Shaping a minibinder against a Cytophagales cytochrome c domain protein

Our target was a cytochrome c domain-containing protein from Cytophagales, possibly just one domain of the full protein.

Target sequence: MFIFLGAVCYNCSSPHKKLFQQLASQKDKSKYPNEDSELALLMREMDRDMKAIKKAIVNQQKIPKVLKKFKAIHAATPTETDMKTPQFTTLAELLLTNTKKLYKTSQPQRAYNRMVRNCLACHQSYCPGPVVRIKKLMMSESSQ

The site was a mostly helical surface, and the starting design was a 64-residue minibinder that laid two helices against it.

Starting sequence: QLDEDDEEFGELIDQAMDRLINAWLELKKNGKSPAEVDEAMSKFLEYVKEGDAEGVRKIVEKFA

Here is the predicted structure of the unmutated complex.
């Protein structure tokens, strides 16, 4: 029997693990001096991503591709140990579904705002501290 | 036209999500199990993935 522990461990190094290591090294320690779960680090990165998407839509620029990064929600260690409920997973999957629509729609402003409402729904349920900040991400919606 | 149908479906999704989250929060506030809302949330996701506007509308109506 041939044992390749090194090769198996190498294959366990997913793109999400490298992402979380990078986020941990690049976080703004002055804003978040205490503990930082993988999920908390990812949420701060996603906030930056949402702002970049909003700016791209406003300026009619190419919208940055974030779907692969957002999929990391499922792999990120949560801030609270009991946070990963079926509802949490469902809201995360809905966000990924809404993100896919962002790149296929003729109305990216509306798709972006749906993503923001998805973020609000999750945070109202699990971590309401950022709710006021998330509301500020909304773009103006007109009936036109 | 397709944009109007997509917009209407998007509005149904937003409304259903708001209704489900408010129902979940109300049950938690009253110390009750959210199990029935969790089941509806799972069905809601399936309807969204399938593009099933009638299914989403039923969620909106159930949690009015």
């Amino acid at each position: 029997m041939f044992i390749f522990l090194g090769a198996v461990c190498y294959n366990c190094s997913s793109p999400h693990k490298k992402l979380f290591q990078q986020l941990a090294s690049q976080k703004d320690k002055s804003k978040y001096p205490n503990e930082d779960s993988e999920l908390a680090l990812l949420m701060r990165e996603m906030d930056r991503d949402m702002k970049a998407i909003k700016k791209a839509i406003v300026n009619q620029q190419k919208i940055p591709k974030v779907l692969k990064k957002f999929k990391a929600i499922h792999a990120a260690t949560p801030t609270e140990t009991d946070m990963k409920t079926p509802q949490f997973t469902t809201l995360a999957e809905l966000l990924l579904t809404n993100t896919k629509k962002l790149y296929k729609t003729s109305q990216p402003q509306r798709a972006y705002n749906r993503m923001v409402r998805n973020c609000l729904a999750c945070h109202q349920s699990y971590c309401p501290g950022p709710v006021v900040r998330i509301k500020k991400l909304m773009m103006s919606e007109s009936s036109q | 036209q397709l944009d109007e149908d997509d917009e209407e479906f998007g509005e149904l999704i937003d409304q259903a999500m708001d209704r489900l989250i408010n129902a979940w929060l109300e049950l938690k506030k009253n110390g009750k199990s959210p199990a029935e809302v969790d089941e509806a949330m799972s069905k809601f996701l399936e309807y969204v993935k399938e593009g099933d506007a009638e299914g989403v509308r039923k969620i909106v109506e159930k949690f009015a």

The binder's first helix ran past the target's R110, R114, R117 and A121, while its second covered T90, L91, E93 and L94. All structures and binding changes here were computed, and none was measured in the lab. Each variant was built on the best design so far, the baseline, and compared with it. Substitutions always refer to the binder.

We begin with E7L/E11V in the first helix, and the binder was predicted to bind about as readily as before. E7 had formed a salt bridge with the target's R110, whereas leucine only packed against it. Position 11 went from grazing the target's R110 and R114 to having no steady contact. The salt bridge seemed dispensable, but the starting design remained the baseline.

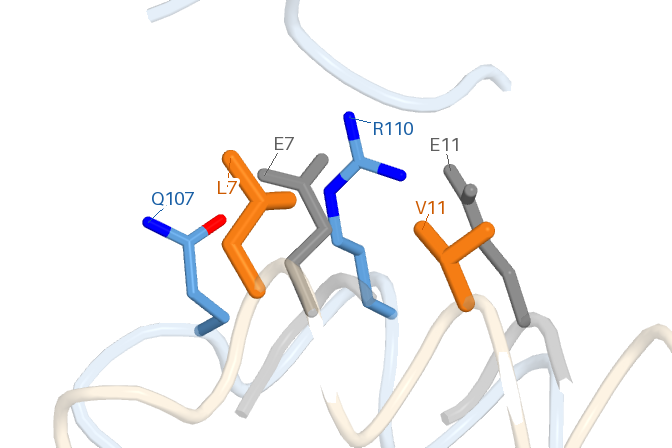
E7L/E11V near the target's Q107 and R110, with old side chains in gray, new ones in orange and target residues in blue. These views use one predicted model apiece and draw its polar contacts as dashes; the discussion ignores those that don't recur across predictions.

After E7Y, predicted binding improved. Tyrosine also gave up the salt bridge and kept the packing against the target's R110. An aromatic ring can lie against arginine's flat, charged end, which may explain why it achieved what leucine had not. E7Y joined the baseline.

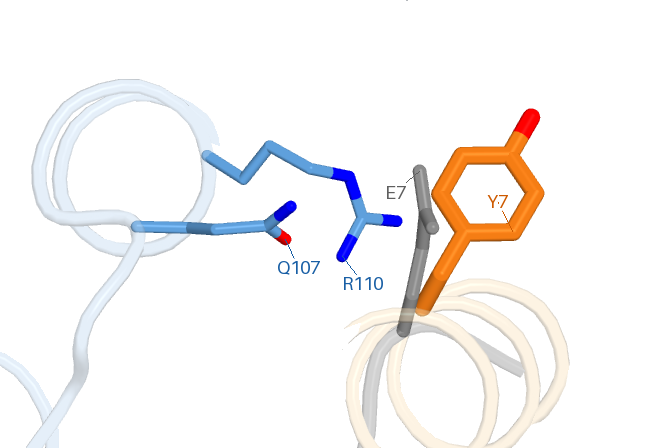
E7Y beside the target's Q107 and R110.

The consequence of D3N/Y7Q was weaker predicted binding. In the binder's opening loop, position 3 lost its faint contact with the target's S106 and Q107. Q7 still rested on the target's R110, but without a ring. Losing either the ring or the loop's negative charge could have been responsible, and neither substitution was kept.

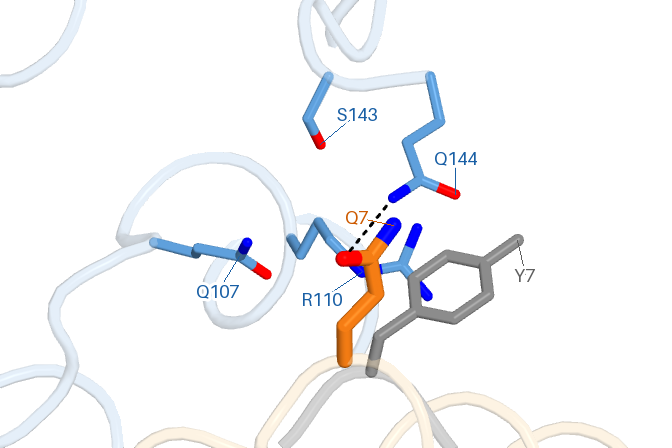
Y7Q with the target's Q107, R110, S143 and Q144.

For L45Y, in the second helix, predicted affinity fell far below the baseline. Leucine had nestled against the target's T90, E93 and L94, and with tyrosine the complex could not be placed reliably. There were no new contacts to inspect, though a long, rigid ring may simply not have fitted.

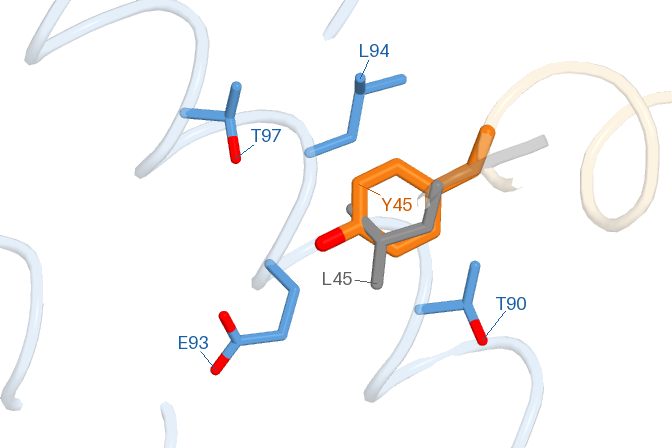
L45Y with the target's T90, E93, L94 and T97.

With D14T, the binder was expected to bind worse. D14, midway along the first helix, had made salt bridges to both R114 and R117 of the target. Threonine still packed against R117, but a neutral side chain could not replace those charge pairs, which probably accounted for the decline. D14 stayed.

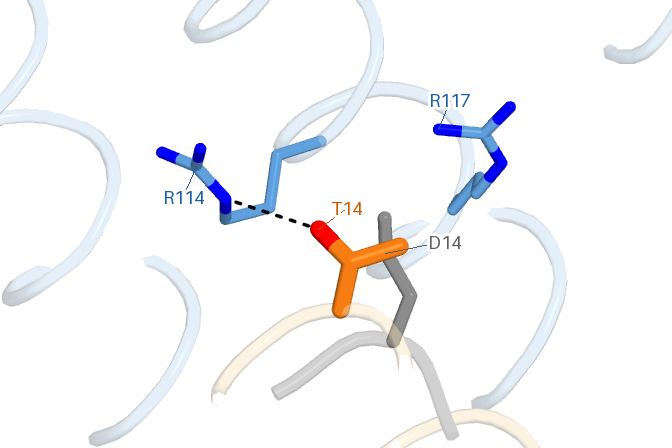
D14T beside the target's R114 and R117.

Next came I13Y/M17Q, and the modelled binder held the target less readily. Position 13 left the target's R114 to pack on T97 and K101, with hydrogen bonds to the backbone of T97 and N98. Position 17 traded its packing on the target's L94, N118 and A121 for a hydrogen bond to N98 and contact with R114. The new polar contacts apparently did not make up for the lost packing, and the pair was dropped.

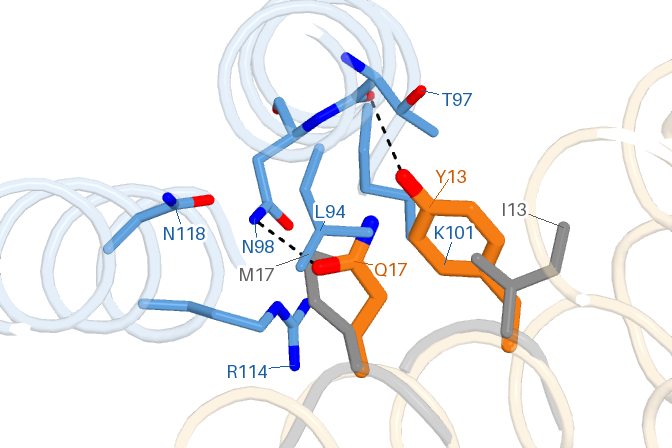
I13Y/M17Q with the target's L94, T97, N98, K101, R114 and N118, the old binder laid onto the new pose.

Predicted binding after W24N was reduced. Both tryptophan and asparagine, late in the first helix, packed against the target's Q87 and hydrogen-bonded to it, so the contacts alone did not explain the result. The ring's broader surface may have mattered, and W24 was retained.

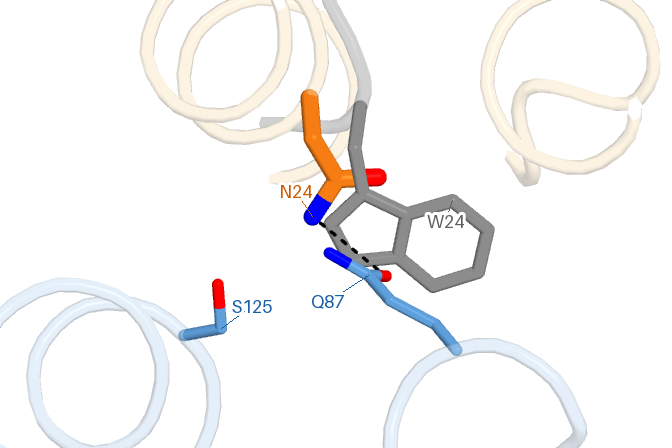
W24N near the target's Q87 and S125.

D14E/L45F resulted in much weaker predicted binding, with no trustworthy pose. Glutamate kept the charge that had paired with the target's R114 and R117 but lengthened its reach, while phenylalanine again put a ring where leucine had met T90, E93 and L94. The earlier L45Y result cast suspicion on the ring, without clearing the glutamate. The baseline stood.

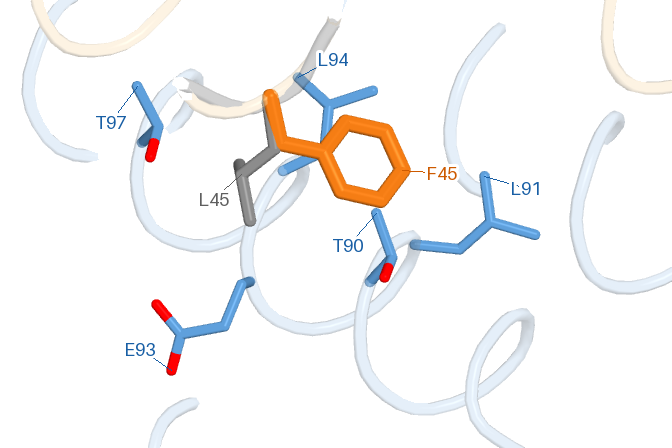
L45F with the target's T90, L91, E93, L94 and T97, the variant laid onto the earlier design's pose.

With L25Y/V48F, computed affinity declined from the baseline. Y25 packed on the target's Q124, which leucine had only brushed, and F48 reached beyond L94 to T97, K101 and R114. Meanwhile, the binder's M41 lost the target's L91, and its L45 lost T90. The added bulk may have disturbed the seating of the second helix, and the pair was set aside.

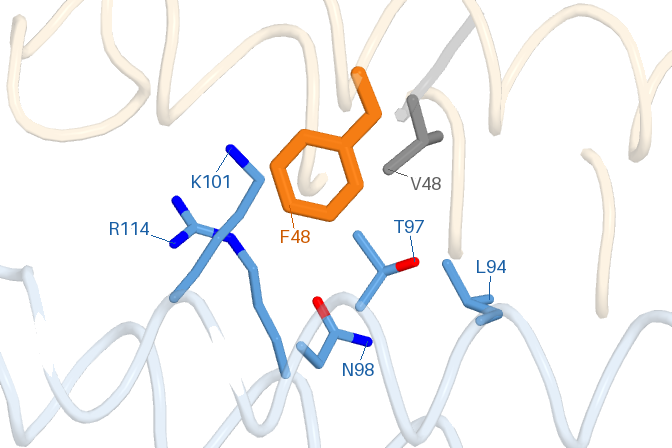
V48F with the target's L94, T97, N98, K101 and R114.

Given E4S/M41W, the binder was expected to bind better. In the second helix, M41 had packed on the target's T90 and L91, and tryptophan now spanned L91, L94 and A121, a nonpolar patch suited to a broad ring. S4, in the loop, only skimmed the target, where E4 had made no steady contact.

The pose also shifted. The binder's D3 and D5 formed salt bridges with the target's K101, and D5 hydrogen-bonded to T105, although M17 lost the target's L94 and W24 its packing on Q87. The credit could not be divided between the substitutions, and both joined E7Y in the baseline.

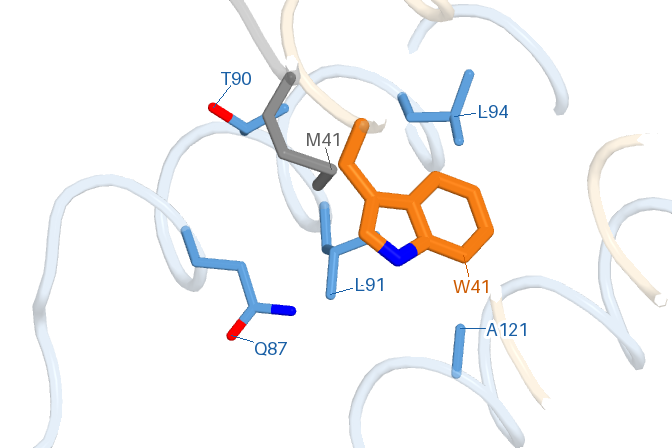
M41W with the target's Q87, T90, L91, L94 and A121.

Then came L25I/W41F, and the binder was predicted to bind far less readily. Position 25 still touched the target's Q124. F41 met the target's Q87 and L91 but no longer L94 or A121, and the loop's salt bridges to K101 disappeared. The smaller ring was the likelier cause, though it was not tested alone, and both substitutions were discarded.

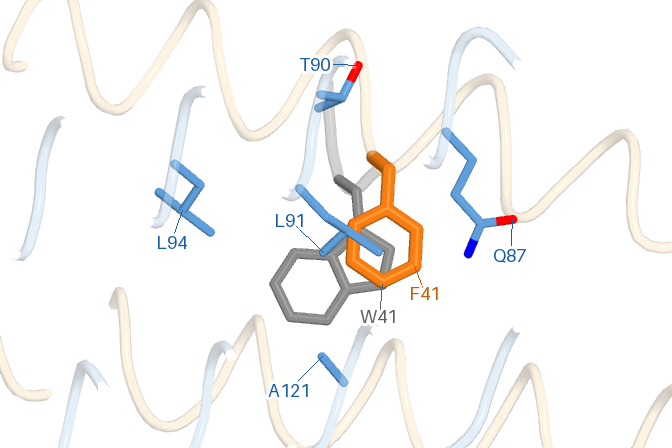
W41F with the target's Q87, T90, L91, L94 and A121.

After D14S/I21L, predicted binding was greatly reduced, and no dependable pose emerged. Serine removed the charge facing the target's R114 and R117, while leucine reshaped the first-helix side chain that had sat on A121. Either could have done the damage, and neither was carried forward.

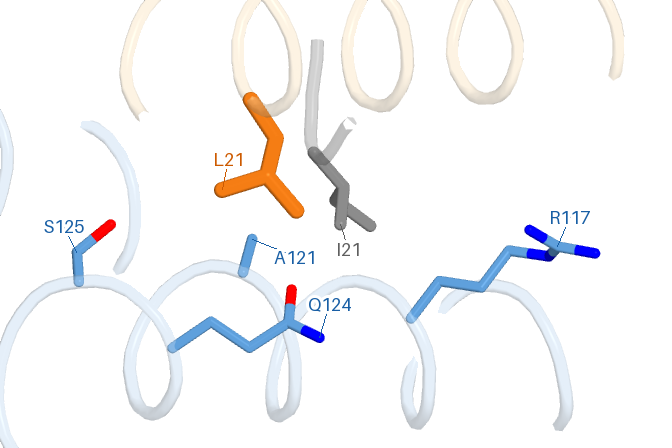
I21L with the target's R117, A121, Q124 and S125.

The effect of L45V was to weaken predicted binding. The shorter valine kept the target's T90 and L94 but lost E93, and the binder's loop gave up several contacts, including the salt bridge from D3 to the target's K101. With both larger and smaller side chains faring worse, leucine looked like the best fit and stayed.

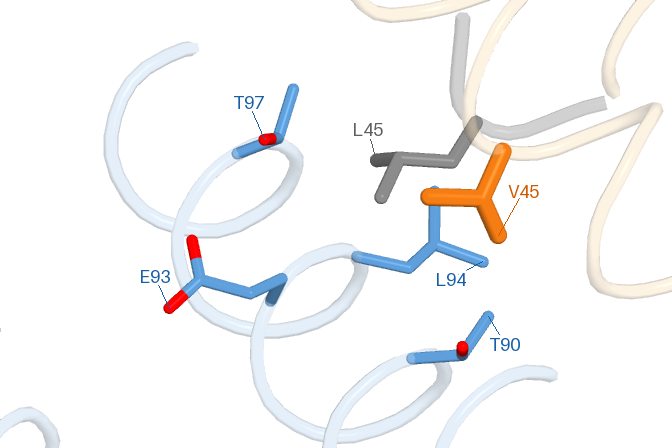
L45V with the target's T90, E93, L94 and T97.

For E11R/L25G, predicted affinity dropped below the baseline. By now E11 formed a salt bridge with the target's R110, and arginine, bringing a like charge, made no steady contact. Glycine lost the packing on the target's Q124 and also tends to loosen helices. Both changes were plausible liabilities, and the baseline was unchanged.

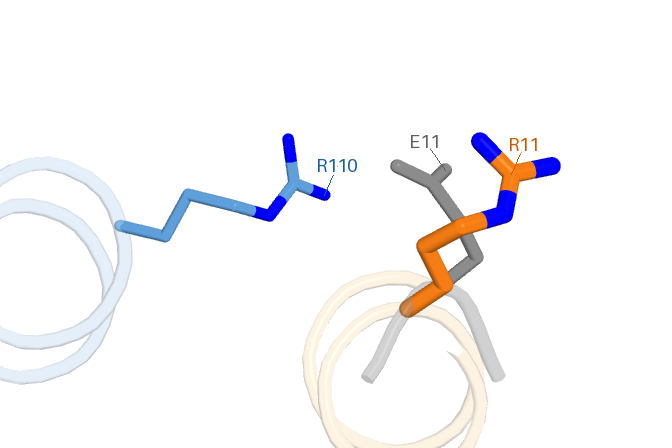
E11R near the target's R110.

With I21L alone, the binder was expected to bind much worse. Leucine kept the target's A121 and added Q124, but the pose moved, and the binder's D3 and D5 lost their links to the target's K101 and T105. Leucine branches farther from the backbone than isoleucine, which may have fitted poorly against that alanine. It was dropped, having shown that a large decline did not require D14S.

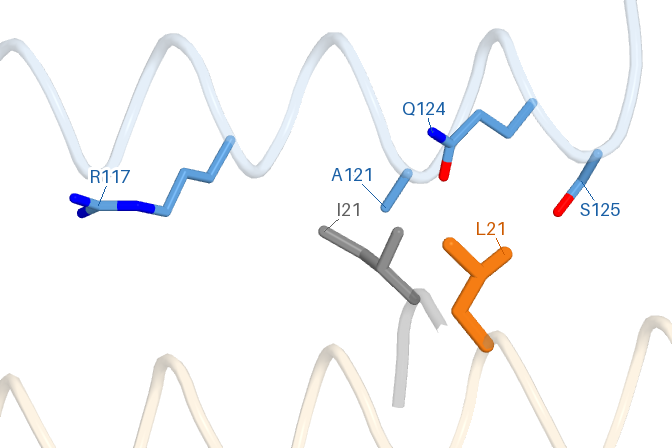
I21L with the target's R117, A121, Q124 and S125.

We turn to M17Q on its own, where the modelled binder took hold far less readily. In this baseline, methionine lay against the target's R114, R117 and N118, while glutamine kept only R117. The loop again lost its hold on the target's K101 and T105. This suggested a need for methionine's flexible, nonpolar chain, and M17 remained.

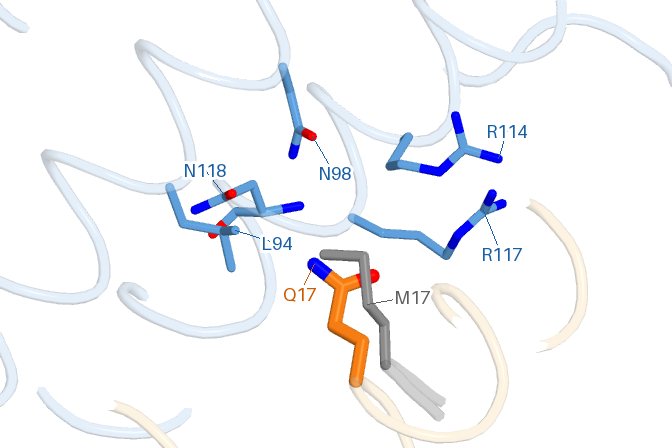
M17Q with the target's L94, N98, R114, R117 and N118.

Following D14A/D38N, predicted binding fell sharply, and the complex had no reliable arrangement. Alanine could not pair with the target's R114 and R117, and asparagine neutralized a second-helix residue that had hydrogen-bonded to the target's Q87. The result agreed with the other changes at position 14, although D38N may have contributed. Neither was kept.

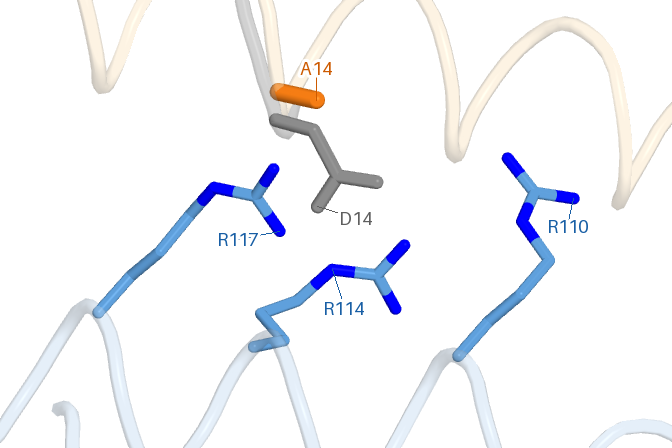
D14A with the target's R110, R114 and R117, the variant laid onto the earlier design's pose.

The consequence of E11D/I21V was stronger predicted binding. Both side chains became shorter while keeping their partners on the target, D11 pairing with R110 and V21 packing on A121. The binder's S4 and D5 gained backbone hydrogen bonds with the target's R110, while D5 exchanged some other loop contacts. Shorter side chains may have allowed a closer fit, though neither was tested alone. Both entered the baseline.

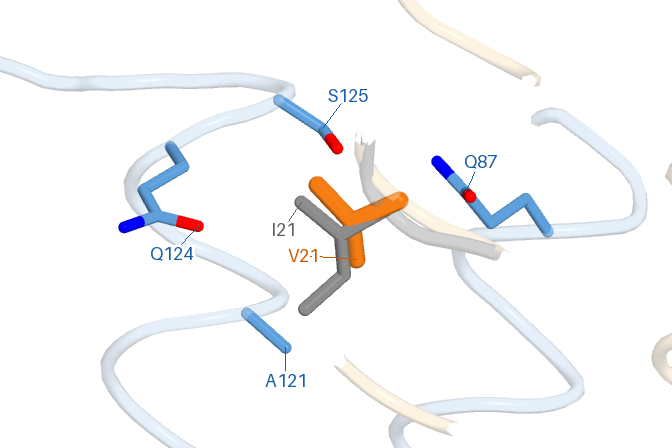
I21V with the target's Q87, A121, Q124 and S125, the old binder laid onto the new pose.

That left E4S/E7Y/E11D/I21V/M41W as the best design, with a confidently modelled interface and far better predicted binding than the start.

Final sequence: QLDSDDYEFGDLIDQAMDRLVNAWLELKKNGKSPAEVDEAWSKFLEYVKEGDAEGVRKIVEKFA

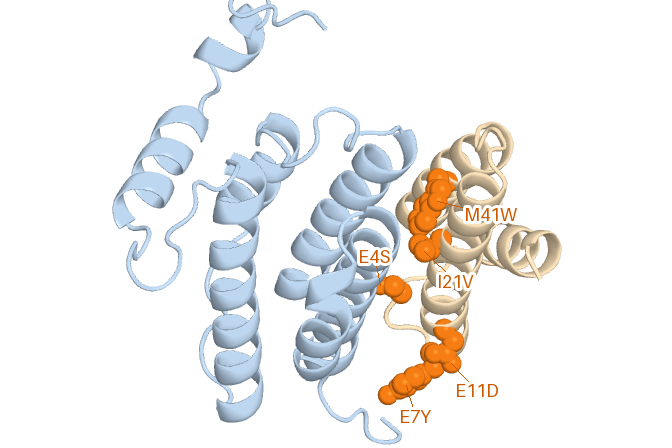
The whole final complex, with the target in pale blue, the binder in pale orange and side chains that differ from the start as orange spheres.

So what did this target want? The predictions favored acidic side chains facing its basic residues: binder D14 against R114 and R117, D11 against R110, and D3 and D5 against K101. They also favored an aromatic ring at binder position 7, lying against the target's R110.

For packing, they favored a flexible, nonpolar M17 against the target's L94 and N118, a compact V21 on A121, and a medium-sized L45 against T90, E93 and L94. Large rings suited binder positions 24 and 41. In the final model, W24 covered the target's T85, Q87, S125 and Y126, while W41 had settled against Q87, T90 and L91.

The predictions argued against replacing the binder's D14, putting glutamine at 17 or leucine at 21, shrinking either of these tryptophans, and giving position 45 a ring or a shorter chain. Some of those warnings rested on paired substitutions, and the firmest came from single changes at 14, 17, 21, 24 and 45. Throughout, keeping these side chains well seated appeared to matter more than adding contacts around them.